# Mutations in a minibinder against a Coriobacteriales GST N-terminal domain-containing protein

Target, a GST N-terminal domain-containing protein (possibly one domain of it): MAEKTLELYIKDGCPFCHKVLSFMKKNGIELPLHNISRSEEDLNHLVEVGGERQVPCLFIDGAPLYESGDIVAYLAKEFAVGATSADEAAPAGGVCTIGGGCSF

Starting minibinder, 91 residues: SPMIEAVVEEYVSKFLKTGDPQEMVDGLRKVARVLGVEDSDRYRDILSDYKKMSKKEWLKFDEEDLKDVMRDSAAALAEEAIKLGLLPPNS

Computed backbone of the complex, before any changes:
């Protein structure tokens, strides 16, 4: 698997930021975090590369990805989440084919 | 915290019933008041983010996500309260 540098930029109490953080925690994903509320250097970097003080922002090999939904989708794909934890438990009856012929 | 959880539940329920984003804002203010951090820059920063969220953006979250949003904000404010000596570290 190709090695990527992933770093997440957040700020204190940001509603969209904590959605990304909650997804990471639920799925055991750990990334370096940069908090622009606590670091002017991090804020300046975010503005220089992304053009705005907008968070959450995921840097992927130095390129910014904005929007919490897009970030969650990227992380799910990169860490193979969601592909194995589909919306439902395994079927209790398995796959049913003809007239109630279920494989259990 | 039971008190914080009760605030979260009350105001998320009010938002879901009314559709008024002010309920989420009011819930955040109540949390800050309970924790004694209404005058902090951290509260003001979080409040600004809540006020930037439109009704449509809030409605993209389901009920548990809405609660988690406010719970995560409450955790940030509790950290501020601990830093200010208003709460012990394992509150």
């Amino acid at each position: 698997m190709a090695e990527k540098t992933l770093e997440l930029y957040i700020k204190d109490g940001c509603p969209f930021c904590h959605k990304v953080l909650s997804f990471m925690k639920k799925n055991g994903i750990e990334l370096p975090l940069h908090n622009i509320s606590r670091s002017e250097e991090d804020l300046n970097h975010l503005v220089e590369v992304g053009g705005e003080r907008q968070v959450p922002c995921l840097f992927i090999d130095g390129a910014p990805l904005y929007e919490s939904g897009d970030i969650v989708a990227y992380l799910a794909k990169e860490f193979a989440v969601g592909a194995t934890s589909a919306d439902e438990a395994a079927p209790a009856g398995g796959v049913c084919t003809i007239g109630g012929g279920c494989s259990f | 915290s039971p008190m914080i959880e009760a605030v979260v539940e009350e105001y998320v329920s009010k938002f879901l019933k009314t559709g008024d984003p002010q309920e989420m804002v009011d819930g955040l203010r109540k949390v800050a008041r309970v924790l004694g951090v209404e005058d902090s820059d951290r509260y003001r920063d979080i409040l600004s983010d809540y006020k930037k969220m439109s009704k449509k953006e809030w409605l993209k979250f389901d009920e548990e996500d809405l609660k988690d949003v406010m719970r995560d904000s409450a955790a940030a404010l509790a950290e501020e309260a601990i830093k200010l000596g208003l709460l012990p570290p394992n509150s």

The target site comprised a loop from Lys11 to Cys14, a helix running from Pro15 and Phe16 through His18, Lys19, Ser22 and Lys26, and a second loop carrying Ser37 and Arg38. The binder met it with helices 3, 4 and 5 and their connecting loops. All structures and binding effects were computed predictions, not measurements.

## Trial 1: M53W and A76N

The binder's loop residue Met53 lay against the target's Pro15 and Phe16, while Ala76 in helix 5 had no steady partner. Changing them to tryptophan and asparagine was expected to hurt, so the starting design remained the current lead. The variant could not be placed reliably on the target, leaving no contacts to explain the result.

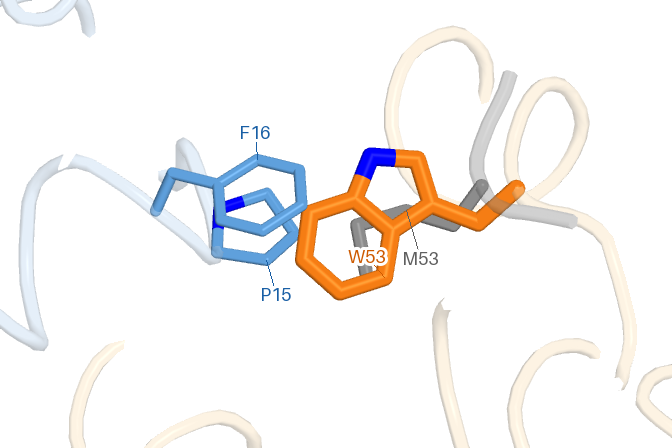
M53W overlaid on the earlier pose, with the old side chain gray, the new one orange and target Pro15 and Phe16 blue. Only one of the repeated predictions is pictured each time, with dashes for its possible hydrogen bonds; the text counts only contacts that most of the models share.

## Trial 2: E57D and V69S

Two binder side chains were shortened: Glu57 in helix 4, which touched target Phe16, and Val69 in helix 5, which touched target Pro15 and His18. Predicted binding hardly moved, and neither mutation was kept. Asp57 only grazed Phe16 and Ser69 retained just His18, suggesting that the lost packing mattered little.

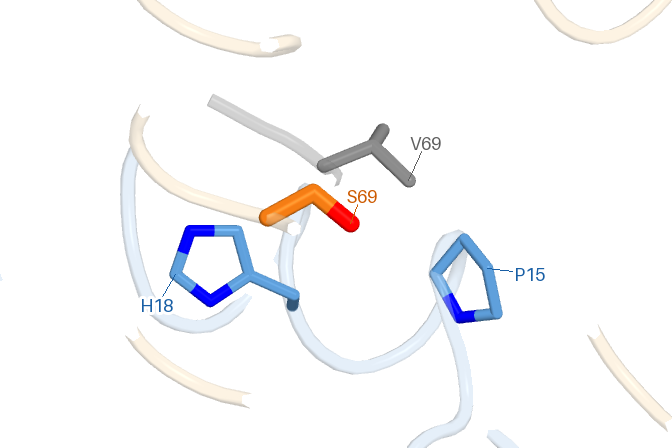
V69S beside target Pro15 and His18.

## Trial 3: R42I and F61I

Isoleucine replaced both Arg42 in helix 3, which brushed target Asp12, and Phe61, a loop residue resting on target Phe16 and Lys19. The pair was expected to make little difference and was dropped. Ile42 had no steady partner and Ile61 kept only Lys19. New contacts from binder Asp62 to target Lys26 and binder Asp65 to target Ser22 may have compensated.

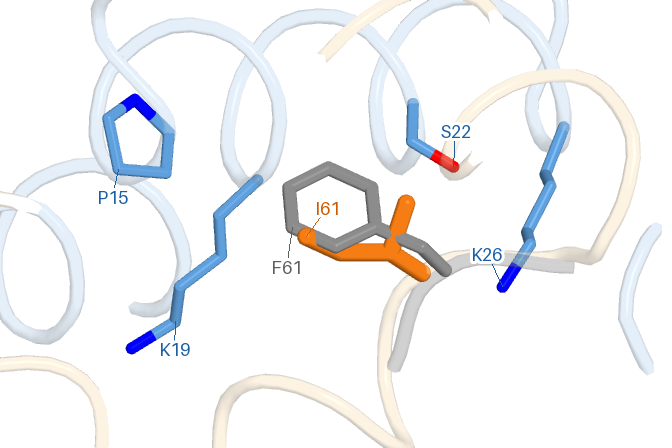
F61I near target Pro15, Lys19, Ser22 and Lys26, with the old binder overlaid on the new pose.

## Trial 4: I46H and D49R

In binder helix 3, Ile46 sat against target Gly13, while Asp49 formed a salt bridge with target Lys11 and touched Pro15. Histidine and arginine in their places were expected to hurt and were discarded. No dependable pose emerged. Repulsion between Arg49 and Lys11 was a plausible cause, though neither mutation was tested alone.

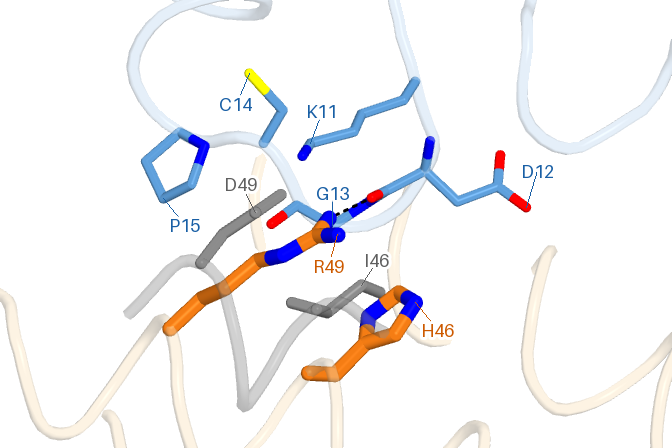
D49R and I46H beside target Lys11 through Pro15.

## Trial 5: R44K and Y50W

Arg44 in helix 3, with no steady target contact, became lysine, and Tyr50, which leaned on target Pro15 from the same helix, became tryptophan. Together they were expected to help, and both entered the current lead.

Trp50 kept the Pro15 contact and added a hydrogen bond to the backbone of target Gly13, while binder Asp62 gained a salt bridge with target Lys26. Lys44 made no steady contact. An indole can cover a proline ring while donating a hydrogen bond, which made Y50W the likelier contributor, although it was not isolated.

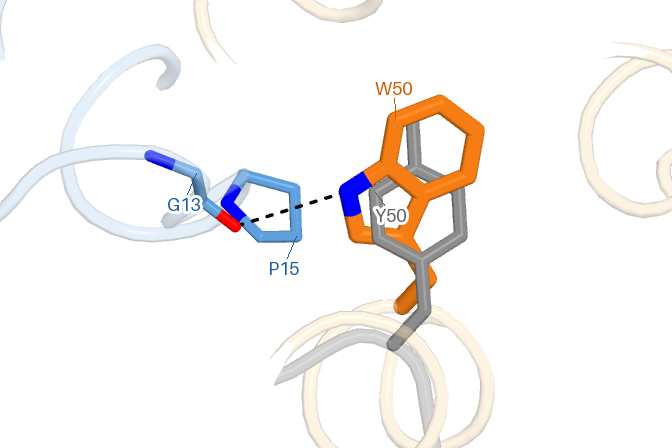
Y50W beside target Gly13 and Pro15.

## Trial 6: A76K

Lysine replaced Ala76 in helix 5, which in the current lead just reached target Asp12. The mutation was expected to hurt and was left out. Lys76 pressed against Asp12 but also approached target Arg38. A longer side chain may have fitted poorly here, especially with its positive charge beside another.

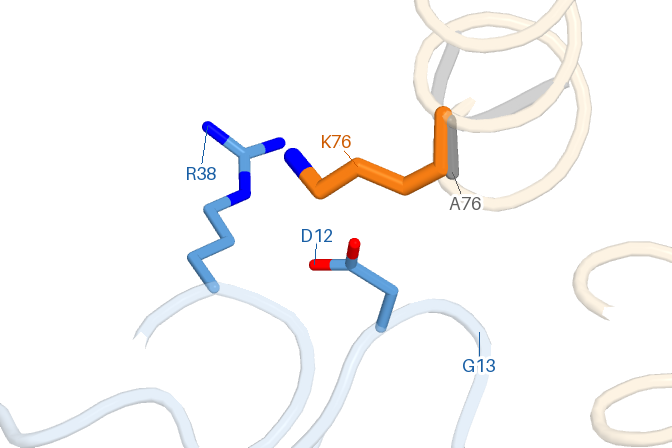
A76K near target Asp12, Gly13 and Arg38, with the old binder overlaid on the new pose.

## Trial 7: M53W and V69T

The loop's Met53, on target Pro15 and Phe16, became tryptophan, and Val69 in helix 5, on target His18, became threonine. This combination was expected to hurt greatly and was rejected. Trp53 still touched both partners, Thr69 shifted to Pro15, and binder Glu57 lost a salt bridge with target Lys19. Since serine had been tolerated at 69, suspicion fell on the rigid indole, which may have fitted less well than flexible methionine.

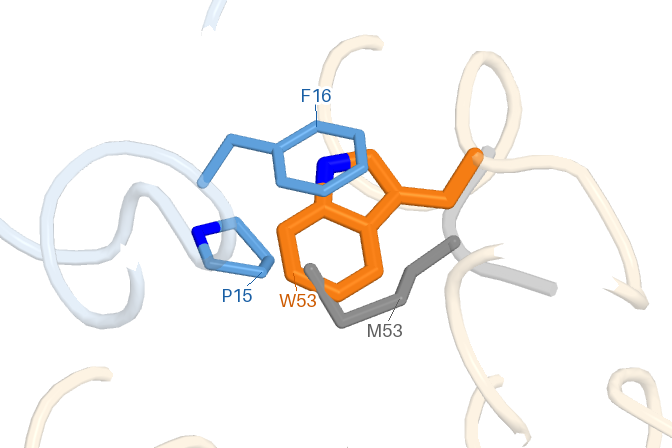
M53W against target Pro15 and Phe16.

## Trial 8: R42K

Arg42 in helix 3, which skimmed target Asp12 and Ser37, was exchanged for lysine. Expected to help, the mutation joined the current lead. Lys42 formed a salt bridge with Asp12, and binder Ala76 settled against that same residue. In this background, the shorter side chain may have placed its charge better.

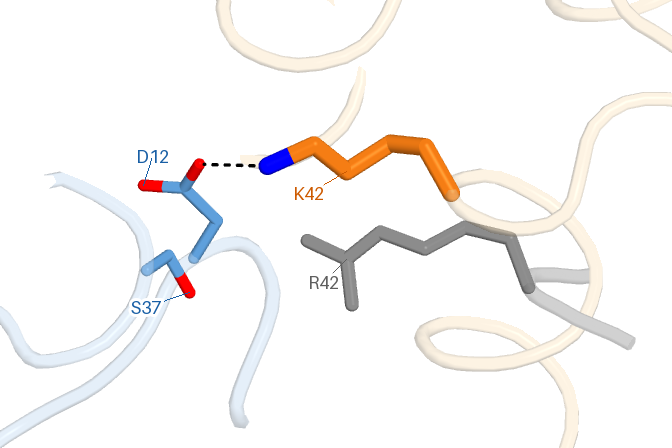
R42K near target Asp12 and Ser37.

## Trial 9: E57H and D68N

Histidine replaced Glu57 in helix 4, which lightly touched target Phe16, and asparagine replaced Asp68 in helix 5, which grazed target His18 and Lys25. The changes were expected to hurt, and the current lead stood. His57 rested on Phe16, Asn68 brushed His18, and binder Trp58 and Phe61 reached target Pro15. The added packing did not explain the result, but removing two acids near a lysine-rich helix may have been costly.

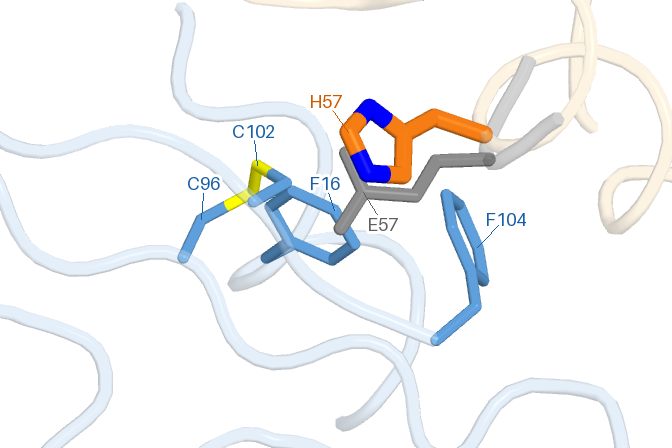
E57H near target Phe16, Cys96, Cys102 and Phe104, with the old binder overlaid on the new pose.

## Trial 10: Q22E and K60D

Gln22 in binder helix 2 and Lys60 in helix 4, neither in steady contact with the target, both became acidic. These mutations were expected to help and were carried forward. Neither new residue engaged the target, but binder Asp65 gained packing and a hydrogen bond with target His18. A more negative binder may have suited the lysines of the target helix, though the two mutations' shares were unknown.

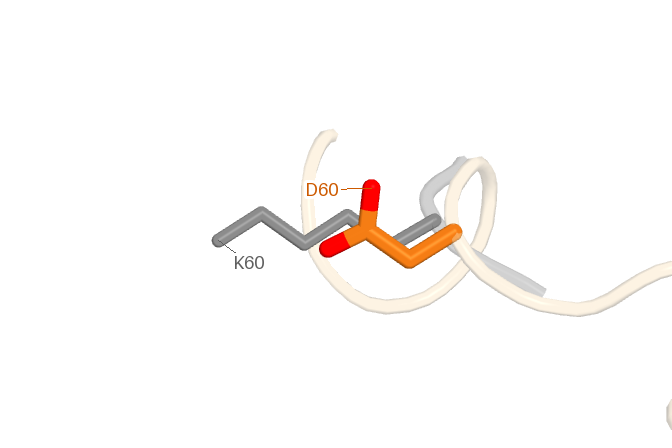
K60D, with no target residue close enough to be drawn.

## Trial 11: I46N and E79D

Ile46 in helix 3, against target Gly13, became asparagine. Glu79 in helix 5, which paired with target Arg38 and lay near target Asp12, became aspartate. The double mutation was expected to hurt and was not adopted. Asn46 hydrogen-bonded to the Gly13 backbone, Asp79 lost contact, and binder Asp65 let go of target His18. The new hydrogen bond may not have repaid the loss of nonpolar packing.

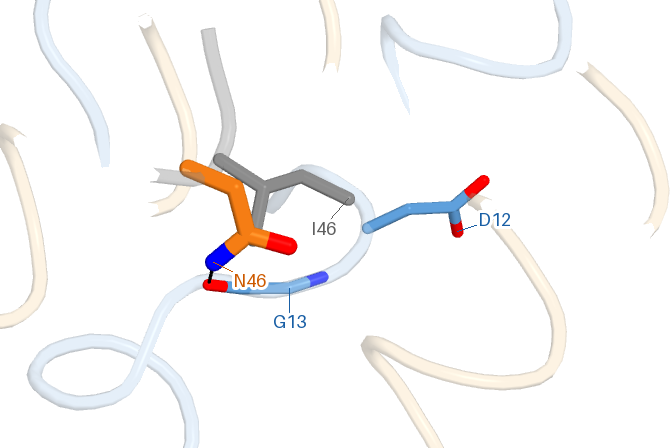
I46N beside target Asp12 and Gly13.

## Trial 12: M53S and D62W

Two binder loop residues changed: Met53, which covered target Pro15 and Phe16, and Asp62, which formed a salt bridge with target Lys26. The replacements were expected to hurt severely, and neither was retained. Ser53 scarcely reached its partners, and Trp62 lay against Lys26 with no charge to offer. Lost hydrophobic cover, the lost salt bridge or both could have been responsible.

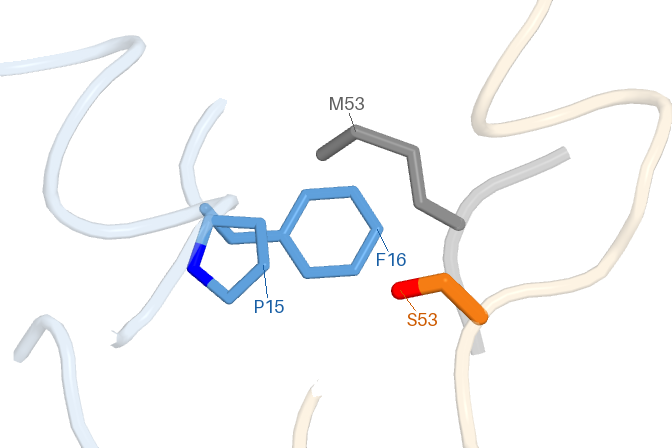
M53S beside target Pro15 and Phe16.

## Trial 13: E57W

Tryptophan replaced Glu57 in helix 4, which made only glancing contact with target Phe16 and Lys19. This single change was expected to hurt greatly and was discarded. Trp57 packed against both residues, but binder Asp65 lost its hold on target His18. A bulky ring here may have disturbed the neighboring interface while also removing a useful negative charge.

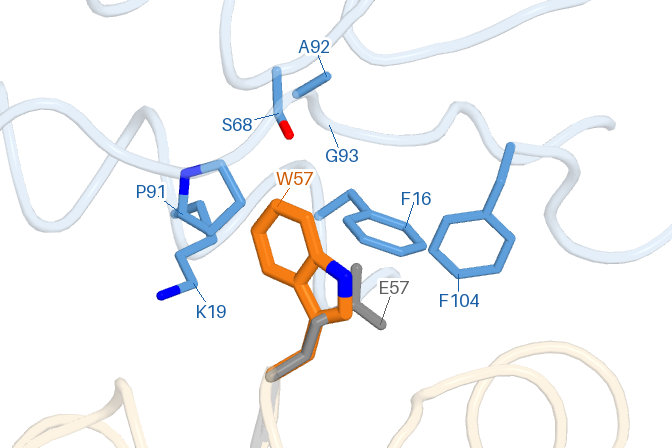
E57W near target residues including Phe16 and Lys19, with the old binder overlaid on the new pose.

## Trial 14: D65L and A76R

In binder helix 5, Asp65 hydrogen-bonded to target His18 and Ser22 and formed a salt bridge with Lys26, while Ala76 touched target Asp12. Substituting leucine and arginine was expected to hurt, leaving the current lead unchanged. Leu65 lay on target His18 and Lys19 without the polar bonds. Arg76 paired with Asp12 but came close to target Arg38. Either drawback could have outweighed the new salt bridge.

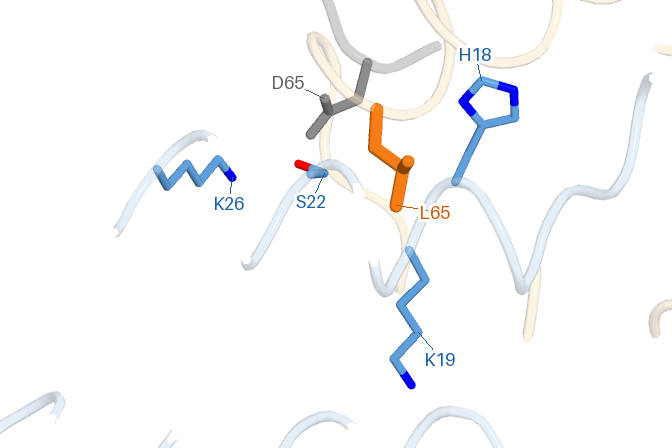
D65L among target His18, Lys19, Ser22 and Lys26.

## Trial 15: D65N

Asp65, the helix 5 partner of target His18, Ser22 and Lys26, became its neutral counterpart, asparagine. The swap was expected to hurt and was set aside. Asn65 kept only a faint contact with Ser22. Because the two side chains are similar in size, the network probably depended on the carboxylate.

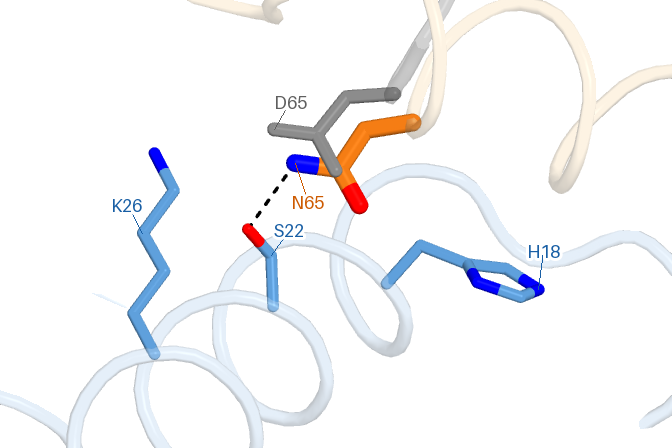
D65N near target His18, Ser22 and Lys26.

## Trial 16: K42R

Lys42 in helix 3, salt-bridged to target Asp12, was returned to arginine. No clear change in binding was expected, so lysine stayed. Arg42 only brushed target Asp12 and Ser37, and the hydrogen bond to target Gly13 passed from binder Trp50 to binder Asp72. Lysine's earlier advantage therefore seemed to depend on the background, for reasons the contacts did not settle.

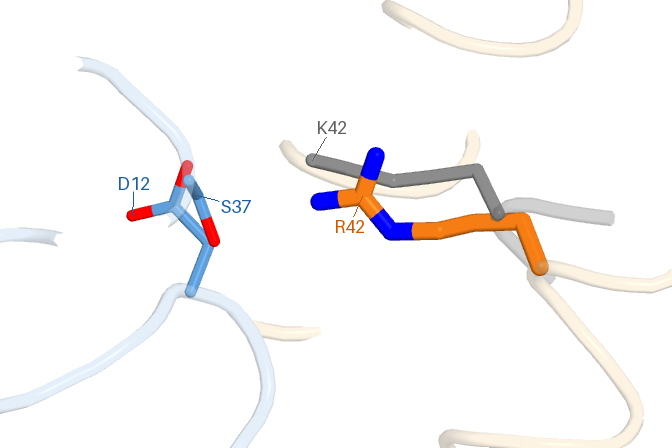
K42R near target Asp12 and Ser37.

## Trial 17: E79D

Glu79 in helix 5, paired with target Arg38 and close to target Asp12, was shortened to aspartate. This was expected neither to help nor to hurt, and glutamate was retained. Asp79 had no steady contact, so relief from Asp12 repulsion may have offset the lost salt bridge. The result pointed to I46N as the likely liability in trial 11.

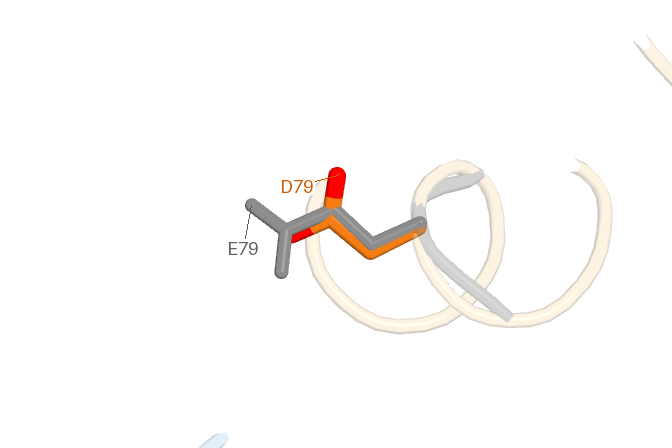
E79D, with the old binder overlaid on the new pose and no target residue close enough to be drawn.

## The final design and what the target wanted

The best design carried Q22E, R42K, R44K, Y50W and K60D. It was predicted to bind far better than the start, with a confidently modelled interface.

Final sequence: SPMIEAVVEEYVSKFLKTGDPEEMVDGLRKVARVLGVEDSDKYKDILSDWKKMSKKEWLDFDEEDLKDVMRDSAAALAEEAIKLGLLPPNS

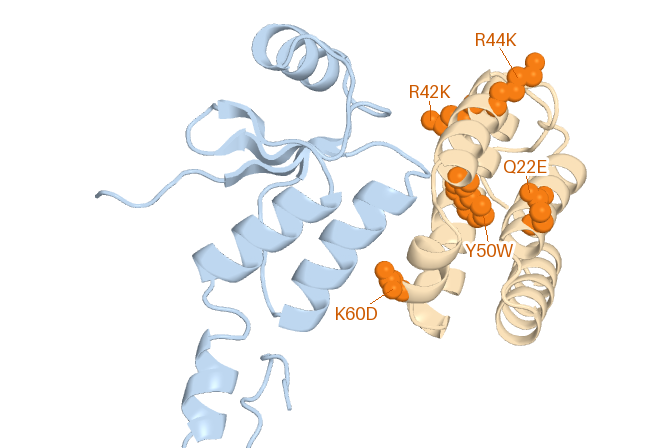
The final complex, with the target pale blue, the binder pale orange and side chains that differ from the start as orange spheres.

The predictions favored nonpolar cover over target Gly13, Pro15 and Phe16, supplied by binder Ile46, a flexible Met53 and a Trp50 that also bonded to the backbone. Around this core they favored acids facing the target's lysines: binder Asp49 at Lys11, Asp62 at Lys26 and, most clearly, Asp65 at His18, Ser22 and Lys26. Extra negative charge outside the interface also appeared useful. Binder Lys42 opposite target Asp12 was preferred in one background only, and positions 61, 69 and 79 tolerated some smaller side chains.

The predictions disfavored tryptophan at binder position 57, lysine at 76 beside target Arg38, and a neutral residue at 65. Paired mutations argued less directly against tryptophan or serine at 53 and polar residues at 46.